Interviewer: The site on biofilm development protein YmgB/AriR poses a chemical problem: covering greasy helical surface while accommodating the charges scattered around it.

The target reads: MQQNTIELDFQTYLQSTGDQYAQEKEVIGIIVKSLIAERGRVTNKAIIMSLIAELESATDIEQLDVLRNCLEIVVGHTPNEDD

The starting nanobody reads: QVQLQESGGGLVQAGGSLRLSCAASGRTDGINIAGWFRQAPGKEREFVAAIIISNGRTNYADSVKGRFTISRDNAKNTVYLQMNSLKPEDTAVYYCAALVRLVNGGPKVYWGQGTQVTVSS

This is the structural model for those sequences.
């Protein structure tokens, strides 16, 4: 029933982290909303491409670190399962 | 600061296989994520596959899942893309990318020059 418009395995992971990764959740959420508005759907591929584009244009070191964390989350799906 | 060199592209018939290589040189100790992207003529560059260097987890675009495999060589700073069951739709320039943490800055993406893959029917 969940994830009906989104093929985002990492979303379940992020829901489990409570208040952790607040900035990363905000960035990913903005990207998802933008992709839905532009294309009517969202995929992991599109999120990764958006994160790469933002990382290449960003100049703020704190924002760059957040974007890196976002990429690790999206690429890894559930990175804490291997811990 | 990081140089990425792709190799292994070429012309192949549909149903065939190719193995792309991406060798990293320079300050490679900061590479965190490596991946493959591709761009067909007249289309936007798209994600193909990625691997997290520290734990080996992989991610694939749906269009290549089950046909392509990304892997890494132990300690050689080389990432591979094994492409099986190739289709004409896979024709593109394939780019290697690495996400690297700079000593005096934040993370940065480095790109290779690209290697052409052409799949004929």
């Amino acid at each position: 029933m969940q994830q009906n418009t989104i093929e985002l395995d990492f979303q379940t992971y992020l829901q489990s982290t409570g208040d952790q990764y607040a900035q990363e959740k905000e960035v990913i959420g903005i990207i998802v909303k933008s992709l839905i508005a532009e294309r009517g759907r969202v995929t992991n591929k599109a999120i990764i491409m958006s994160l790469i584009a933002e990382l290449e244009s960003a100049t703020d070191i704190e924002q760059l670190d957040v974007l890196r964390n976002c990429l690790e989350i999206v690429v890894g799906h559930t990175p804490n399962e291997d811990d | 600061q990081v140089q990425l060199q792709e190799s292994g592209g070429g012309l192949v018939q549909a149903g065939g296989s190719l193995r792309l290589s991406c060798a990293a040189s320079g300050r490679t100790d900061g590479i965190n994520i490596a991946g493959w992207f591709r761009q067909a003529p007249g289309k936007e560059r798209e994600f193909v596959a990625a691997i997290i260097i520290s734990n080996g987890r992989t991610n694939y675009a749906d269009s290549v899942k089950g046909r392509f495999t990304i892997s890494r060589d132990n300690a050689k700073n080389t990432v591979y893309l094994q492409m099986n069951s190739l289709k004409p739709e896979d024709t593109a320039v394939y780019y290697c990318a690495a996400l690297v943490r700079l000593v005096n800055g934040g993370p940065k993406v480095y790109w290779g020059q690209g290697t052409q893959v052409t799949v004929s029917s």

Designer: All structures and outcomes here are computed, not measured. Numbering is sequential, not an antibody scheme. Binder framework residues Phe37 and Phe47 cover target Met49, CDR1 meets target Glu72, CDR2 target Val75, and CDR3 target Leu55 and Arg68. Each trial starts from the best design so far, the template.

Interviewer: After p.Arg57Lys, how well does it bind?

Designer: Better, by prediction, so this becomes the template. In CDR2, lysine still rests against target Gly76 but loses arginine's hydrogen bonds to target Gly76 and Thr78. Binder Asn32 also loses its bond to target Glu72. These losses don't explain the gain.

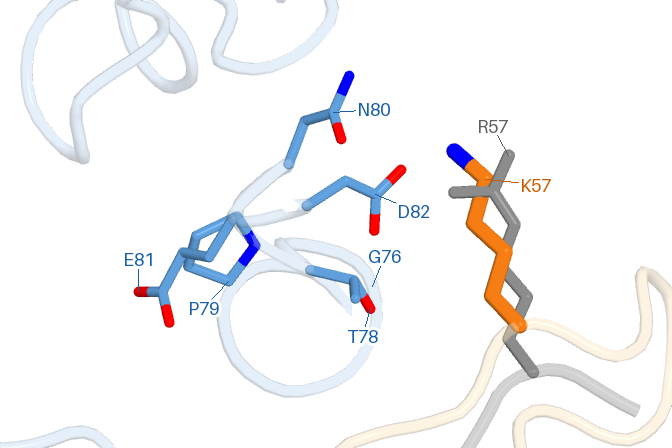
Change p.Arg57Lys near target Gly76 and Thr78, with the old side chain gray, the new orange and the target blue. Dashes in these pictures mark polar contacts in a single prediction; only those that persist from model to model count as bonds in the text.

Interviewer: I only want improvements. Does p.Leu99Trp qualify?

Designer: It doesn't; predicted binding drops sharply. This CDR3 leucine lies against target Arg68, and with tryptophan no reliable complex emerges. The double ring is probably too bulky.

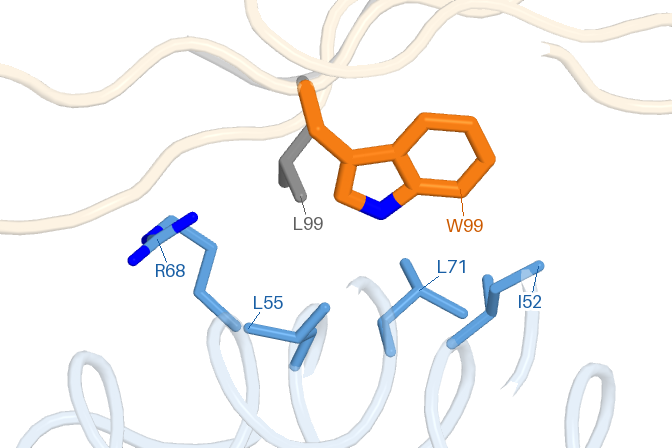
Change p.Leu99Trp near target Leu55, Arg68 and Leu71.

Interviewer: What's p.Asn59Pro likely to do?

Designer: Greatly diminish predicted binding. The CDR2 asparagine hydrogen-bonds to the backbone of target Val74 and Val75. Proline cannot donate such bonds and constrains its own backbone, which may explain the uncertain docking.

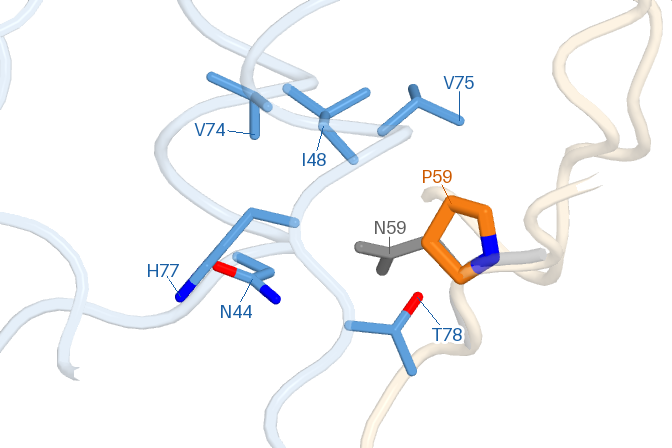
Change p.Asn59Pro, overlaid on the earlier pose, near target Val74 and Val75.

Interviewer: Does p.Ala50Trp/p.Val109Asn help or hurt?

Designer: It's predicted to hurt badly. Binder Ala50 touches target Val75, and binder Val109 touches target Leu55 and Glu56. The variant has no convincing placement; crowding at the first position or lost hydrophobic contact at the second could be responsible.

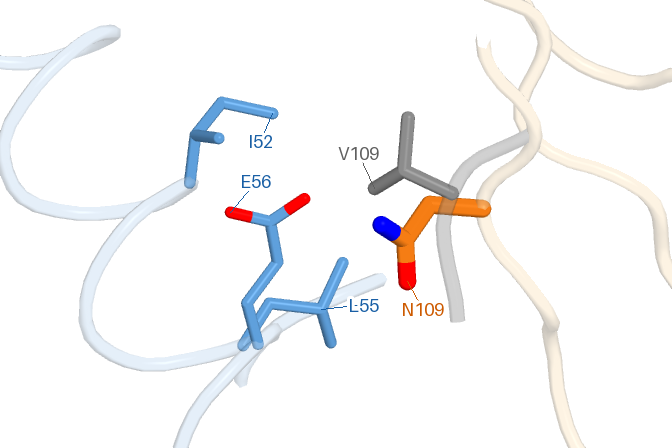
Change p.Val109Asn, overlaid on the earlier pose, near target Leu55 and Glu56.

Interviewer: What's the expected outcome of p.Asn32Tyr/p.Ile33Leu/p.Asn59Leu/p.Lys108Tyr?

Designer: Likely much impaired, with no dependable model of the complex. Leucine cannot reproduce binder Asn59's hydrogen bonds, and replacing binder Ile33 reshapes a contact with target Leu71 and Glu72. The other two positions had little contact, but no single change can be blamed.

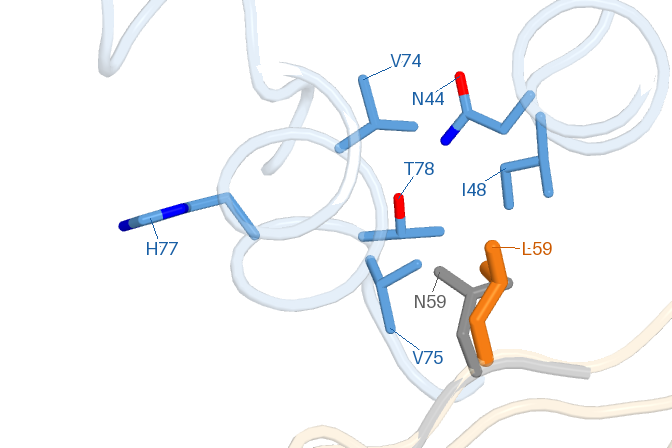
Change p.Asn59Leu near target Val74 and Val75.

Interviewer: Which direction does binding move with p.Asn32His/p.Pro107Arg?

Designer: Steeply downward in the prediction. In the template, binder Asn32 only grazes target Glu72 and binder Pro107 has no lasting partner, so the contacts don't explain why docking becomes unreliable.

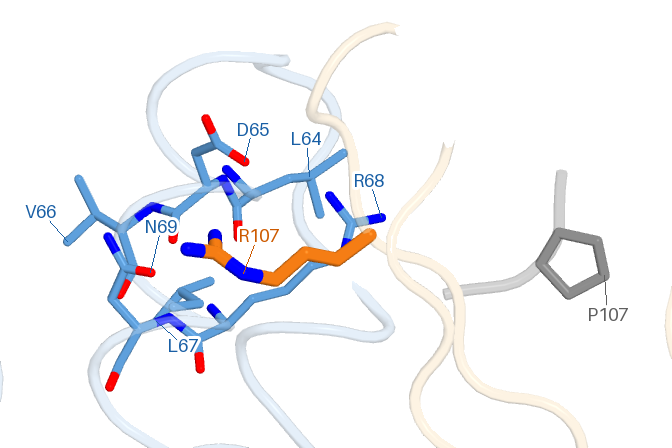
Change p.Pro107Arg, overlaid on the earlier pose, near target Leu64 and Arg68.

Interviewer: How well does it bind after p.Asn32Arg?

Designer: Far less well, by prediction. A light touch on target Glu72 gives way to an unresolved interface. Despite that nearby acid, a long cation seems unsuitable, perhaps because target Arg68 lies one helical turn away.

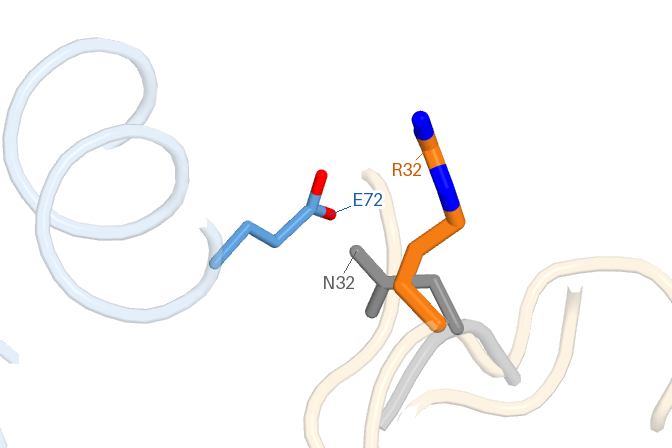
Change p.Asn32Arg near target Glu72.

Interviewer: Does p.Gly106Ser/p.Pro107Thr qualify as an improvement?

Designer: It qualifies; predicted binding rises, and both changes stay. Neither CDR3 position had a steady partner. Now serine meets target Ile61, threonine meets target Arg68, and binder Leu99 regains target Leu55. Replacing flexible glycine and rigid proline may let the loop settle closer.

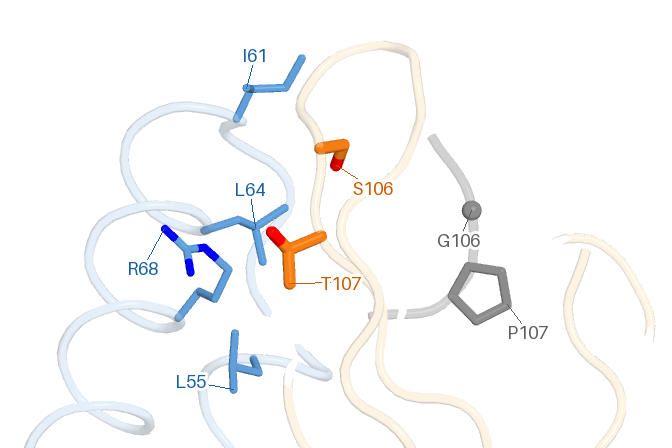
Changes p.Gly106Ser/p.Pro107Thr near target Ile61 and Arg68, with the old binder overlaid on the new pose.

Interviewer: What's p.Asn32Trp/p.Ile52Trp/p.Leu99Trp/p.Val109His likely to do?

Designer: Severely diminish predicted binding. Large rings replace smaller side chains facing target Leu55, Arg68, Glu72 and Val75, and no credible arrangement remains. Crowding is plausible, and p.Leu99Trp already fares badly alone.

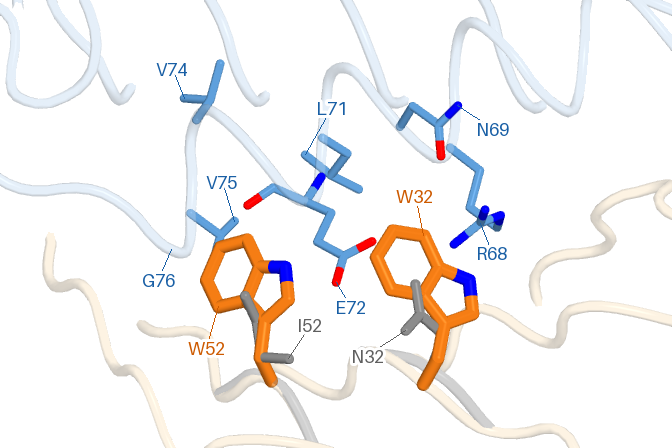
Changes p.Asn32Trp/p.Ile52Trp, overlaid on the earlier pose, near target Glu72 and Val75.

Interviewer: Does p.Ile53Pro/p.Lys57Arg/p.Ser106Gly/p.Thr107Tyr help or hurt?

Designer: Neither, by prediction, so the template stands. Tyrosine spans target Leu64, Asp65 and Arg68, arginine bonds to target Gly76's backbone, and proline stays unengaged. Possibly offsetting the gains, glycine only brushes target Ile61, binder Arg101 loses its salt bridge to target Asp65, and binder Val109 leaves target Leu55.

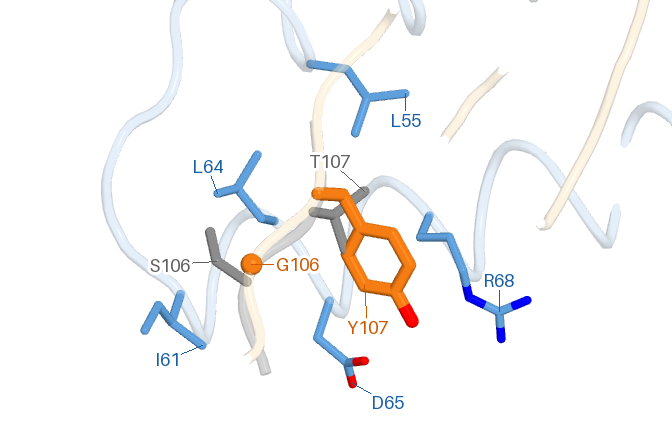
Changes p.Ser106Gly/p.Thr107Tyr near target Ile61, Leu64, Asp65 and Arg68.

Interviewer: What's expected from p.Asn32Glu/p.Ala50Leu/p.Thr58Lys/p.Leu99Ile?

Designer: A predicted improvement, and all four enter the template. Glutamate forms a salt bridge with target Arg68, which asparagine merely skimmed. Binder position 99 shifts from target Leu55 and Arg68 to target Leu71. Leucine keeps alanine's contact with target Val75, which lysine, like threonine, hardly reaches. Charge pairing is an attractive explanation, though nothing isolates it.

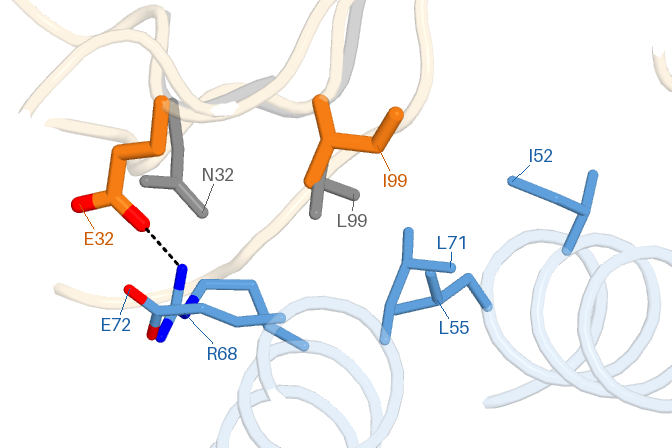
Changes p.Asn32Glu/p.Leu99Ile near target Arg68 and Leu71.

Interviewer: Which way does binding move with p.Leu50Pro?

Designer: Downward, as modelled. Proline still touches target Val75, but binder Phe47 loses target Met49. Proline may distort the strand that supports this framework contact.

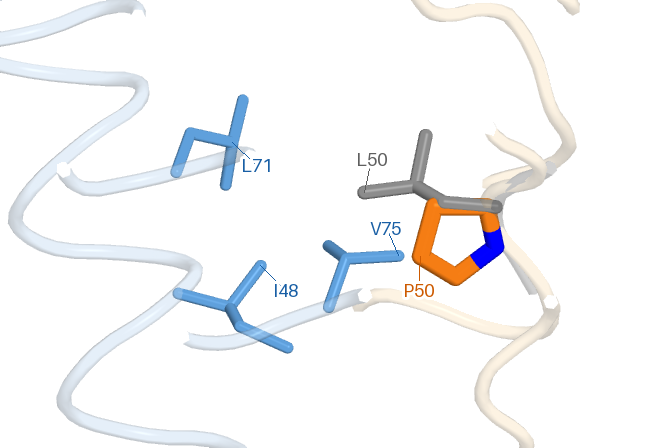
Change p.Leu50Pro near target Ile48, Leu71 and Val75.

Interviewer: And how well does it bind after p.Leu50Trp?

Designer: Much less well, the prediction says. Leucine fits against target Val75, whereas tryptophan leaves the binder's placement uncertain, suggesting that it exceeds the available room.

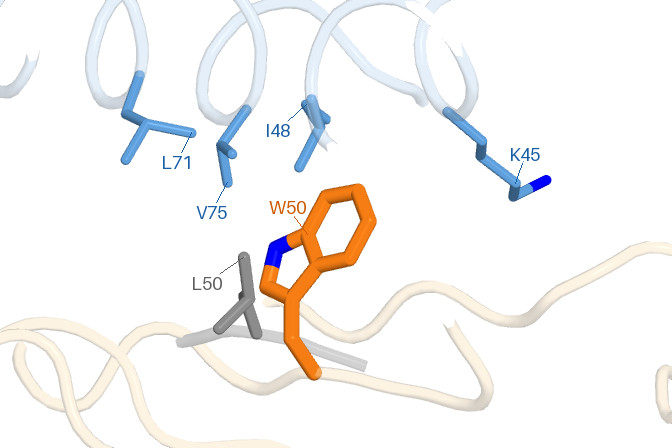
Change p.Leu50Trp near target Ile48, Leu71 and Val75.

Interviewer: Does p.Lys57Leu/p.Asn59Tyr make the cut?

Designer: No; predicted binding falls a long way. Leucine retains target Gly76, tyrosine touches target Asn44, Ile48, Val75 and Thr78, and binder Leu50 gains target Ile48. But asparagine's hydrogen bond to target Val75's backbone disappears, and extra packing apparently cannot replace it.

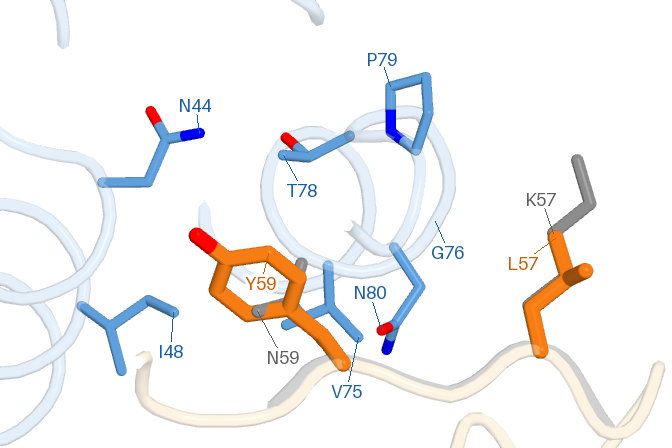
Changes p.Lys57Leu/p.Asn59Tyr near target Ile48, Val75 and Gly76.

Interviewer: What's p.Ile33Phe/p.Leu50Phe/p.Lys57Leu/p.Ser106Glu likely to do?

Designer: Likely nothing to predicted binding, so none is kept. Binder Phe33 adds target Arg68, and binder Phe50 adds target Ile48, Ile52 and Leu71. Glutamate adds target Leu64, while leucine stays on target Gly76. Binder Trp111 loses packing against target Glu56. A single ring seems to fit at position 50, but broader contact brings no net benefit.

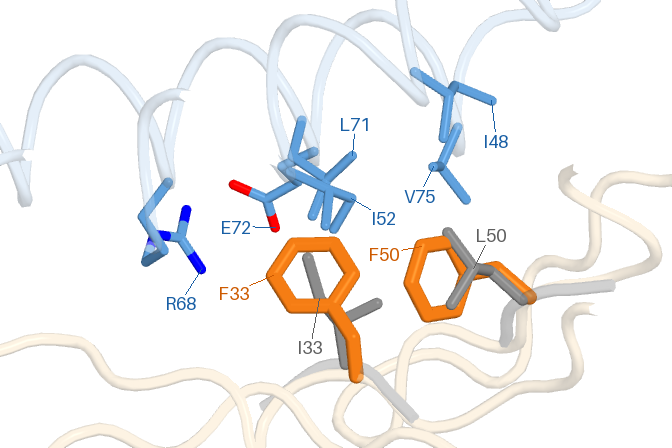
Changes p.Ile33Phe/p.Leu50Phe near target Ile48, Arg68, Leu71 and Val75.

Interviewer: Does p.Ser106Leu help or hurt?

Designer: Neither, as computed, so serine stays. Leucine keeps target Ile61 and also reaches target Leu64, suggesting that extra hydrophobic surface matters little here.

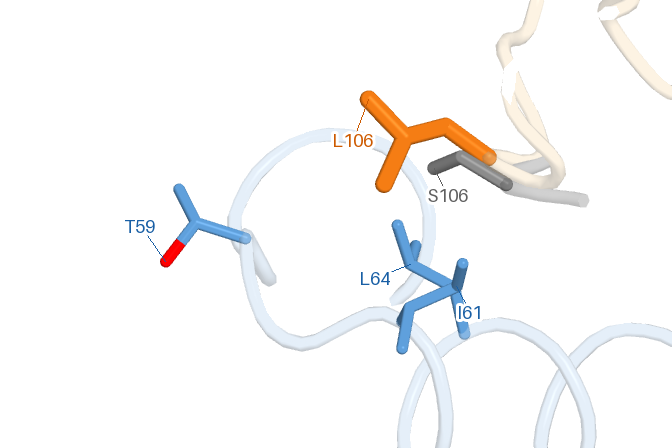
Change p.Ser106Leu near target Ile61 and Leu64.

Interviewer: How should p.Glu32Tyr/p.Asn59Thr/p.Arg101Tyr/p.Val109Tyr compare with the template?

Designer: Expect heavy impairment, with no trustworthy docking. The changes remove the salt-bridge partners of target Arg68 and Asp65, replace the asparagine bonded to target Val75, and add bulk beside target Leu55. Any of these could contribute.

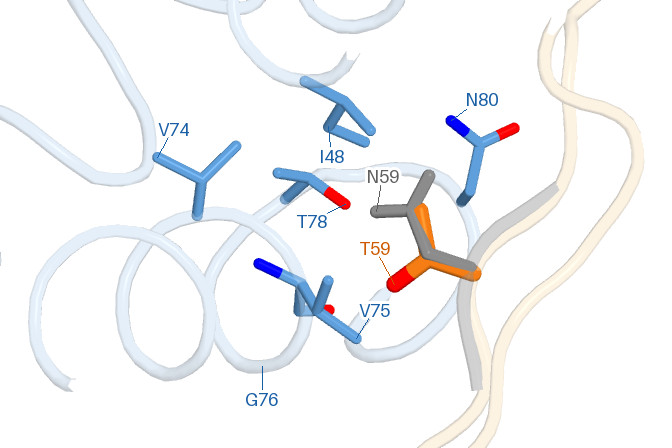
Change p.Asn59Thr, overlaid on the earlier pose, near target Val74 and Val75.

Interviewer: Where does binding move with p.Leu50Ala/p.Gly105Asp/p.Thr107Tyr/p.Val109Ile?

Designer: Nowhere; the prediction stays flat and the template stands. Tyrosine adds target Leu64 and Asp65, isoleucine adds target Ile52, and binder Arg45 pairs with target Glu56. Alanine keeps target Val75, and aspartate, like glycine, only grazes target Ile61. Binder Arg101 again loses its bridge to target Asp65, possibly cancelling the gains, though it also escapes target Arg68's like charge.

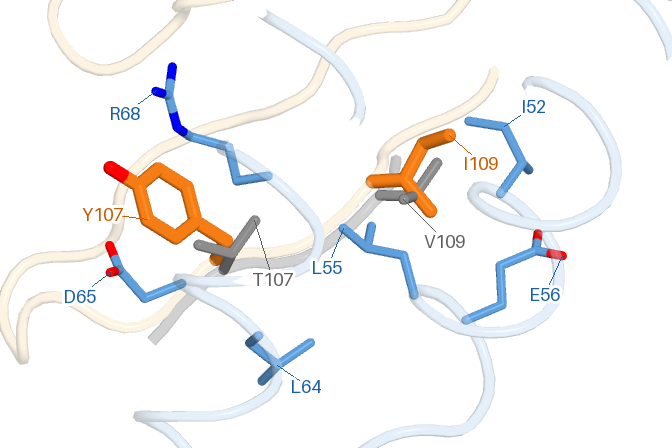
Changes p.Thr107Tyr/p.Val109Ile near target Ile52, Leu55, Asp65 and Arg68.

Interviewer: Which design comes out best?

Designer: The one carrying p.Asn32Glu/p.Ala50Leu/p.Arg57Lys/p.Thr58Lys/p.Leu99Ile/p.Gly106Ser/p.Pro107Thr. It is predicted to bind far better than the start, with moderate confidence in its modelled interface.

Its sequence is: QVQLQESGGGLVQAGGSLRLSCAASGRTDGIEIAGWFRQAPGKEREFVALIIISNGKKNYADSVKGRFTISRDNAKNTVYLQMNSLKPEDTAVYYCAAIVRLVNGSTKVYWGQGTQVTVSS

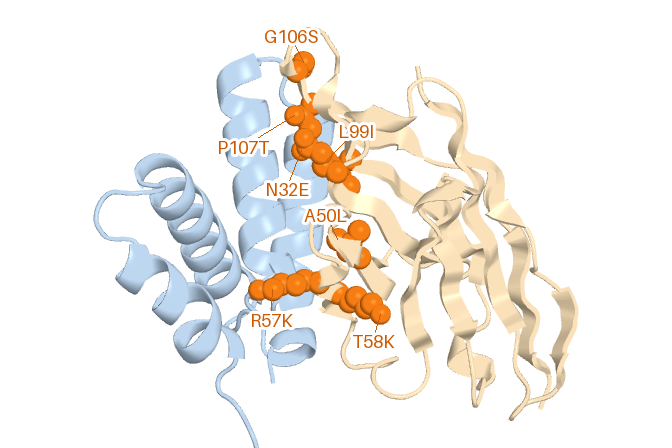
The final complex, with the target pale blue, the binder pale orange and side chains differing from the start as orange spheres.

Interviewer: So what does this target want?

Designer: The predictions favor a hydrophobic center: binder Phe37 and Phe47 over target Met49, binder Ile33 and Ile99 against target Leu71, binder Leu50 and Ile52 against target Val75, and binder Val109 on target Leu55.

Around it, they favor matched polar partners, especially binder Asn59 on target Val75's backbone; every variant replacing it fares far worse. Binder Glu32, Glu46 and Arg101 pair with target Arg68, Lys45 and Asp65 respectively, and binder Trp111 hydrogen-bonds to target Glu56. Lysine suits binder position 57, and serine with threonine suits 106 and 107.

On the binder, they argue against tryptophan at 50 or 99, proline at 50 or 59, arginine at 32, and enlarging side chains merely to touch more surface.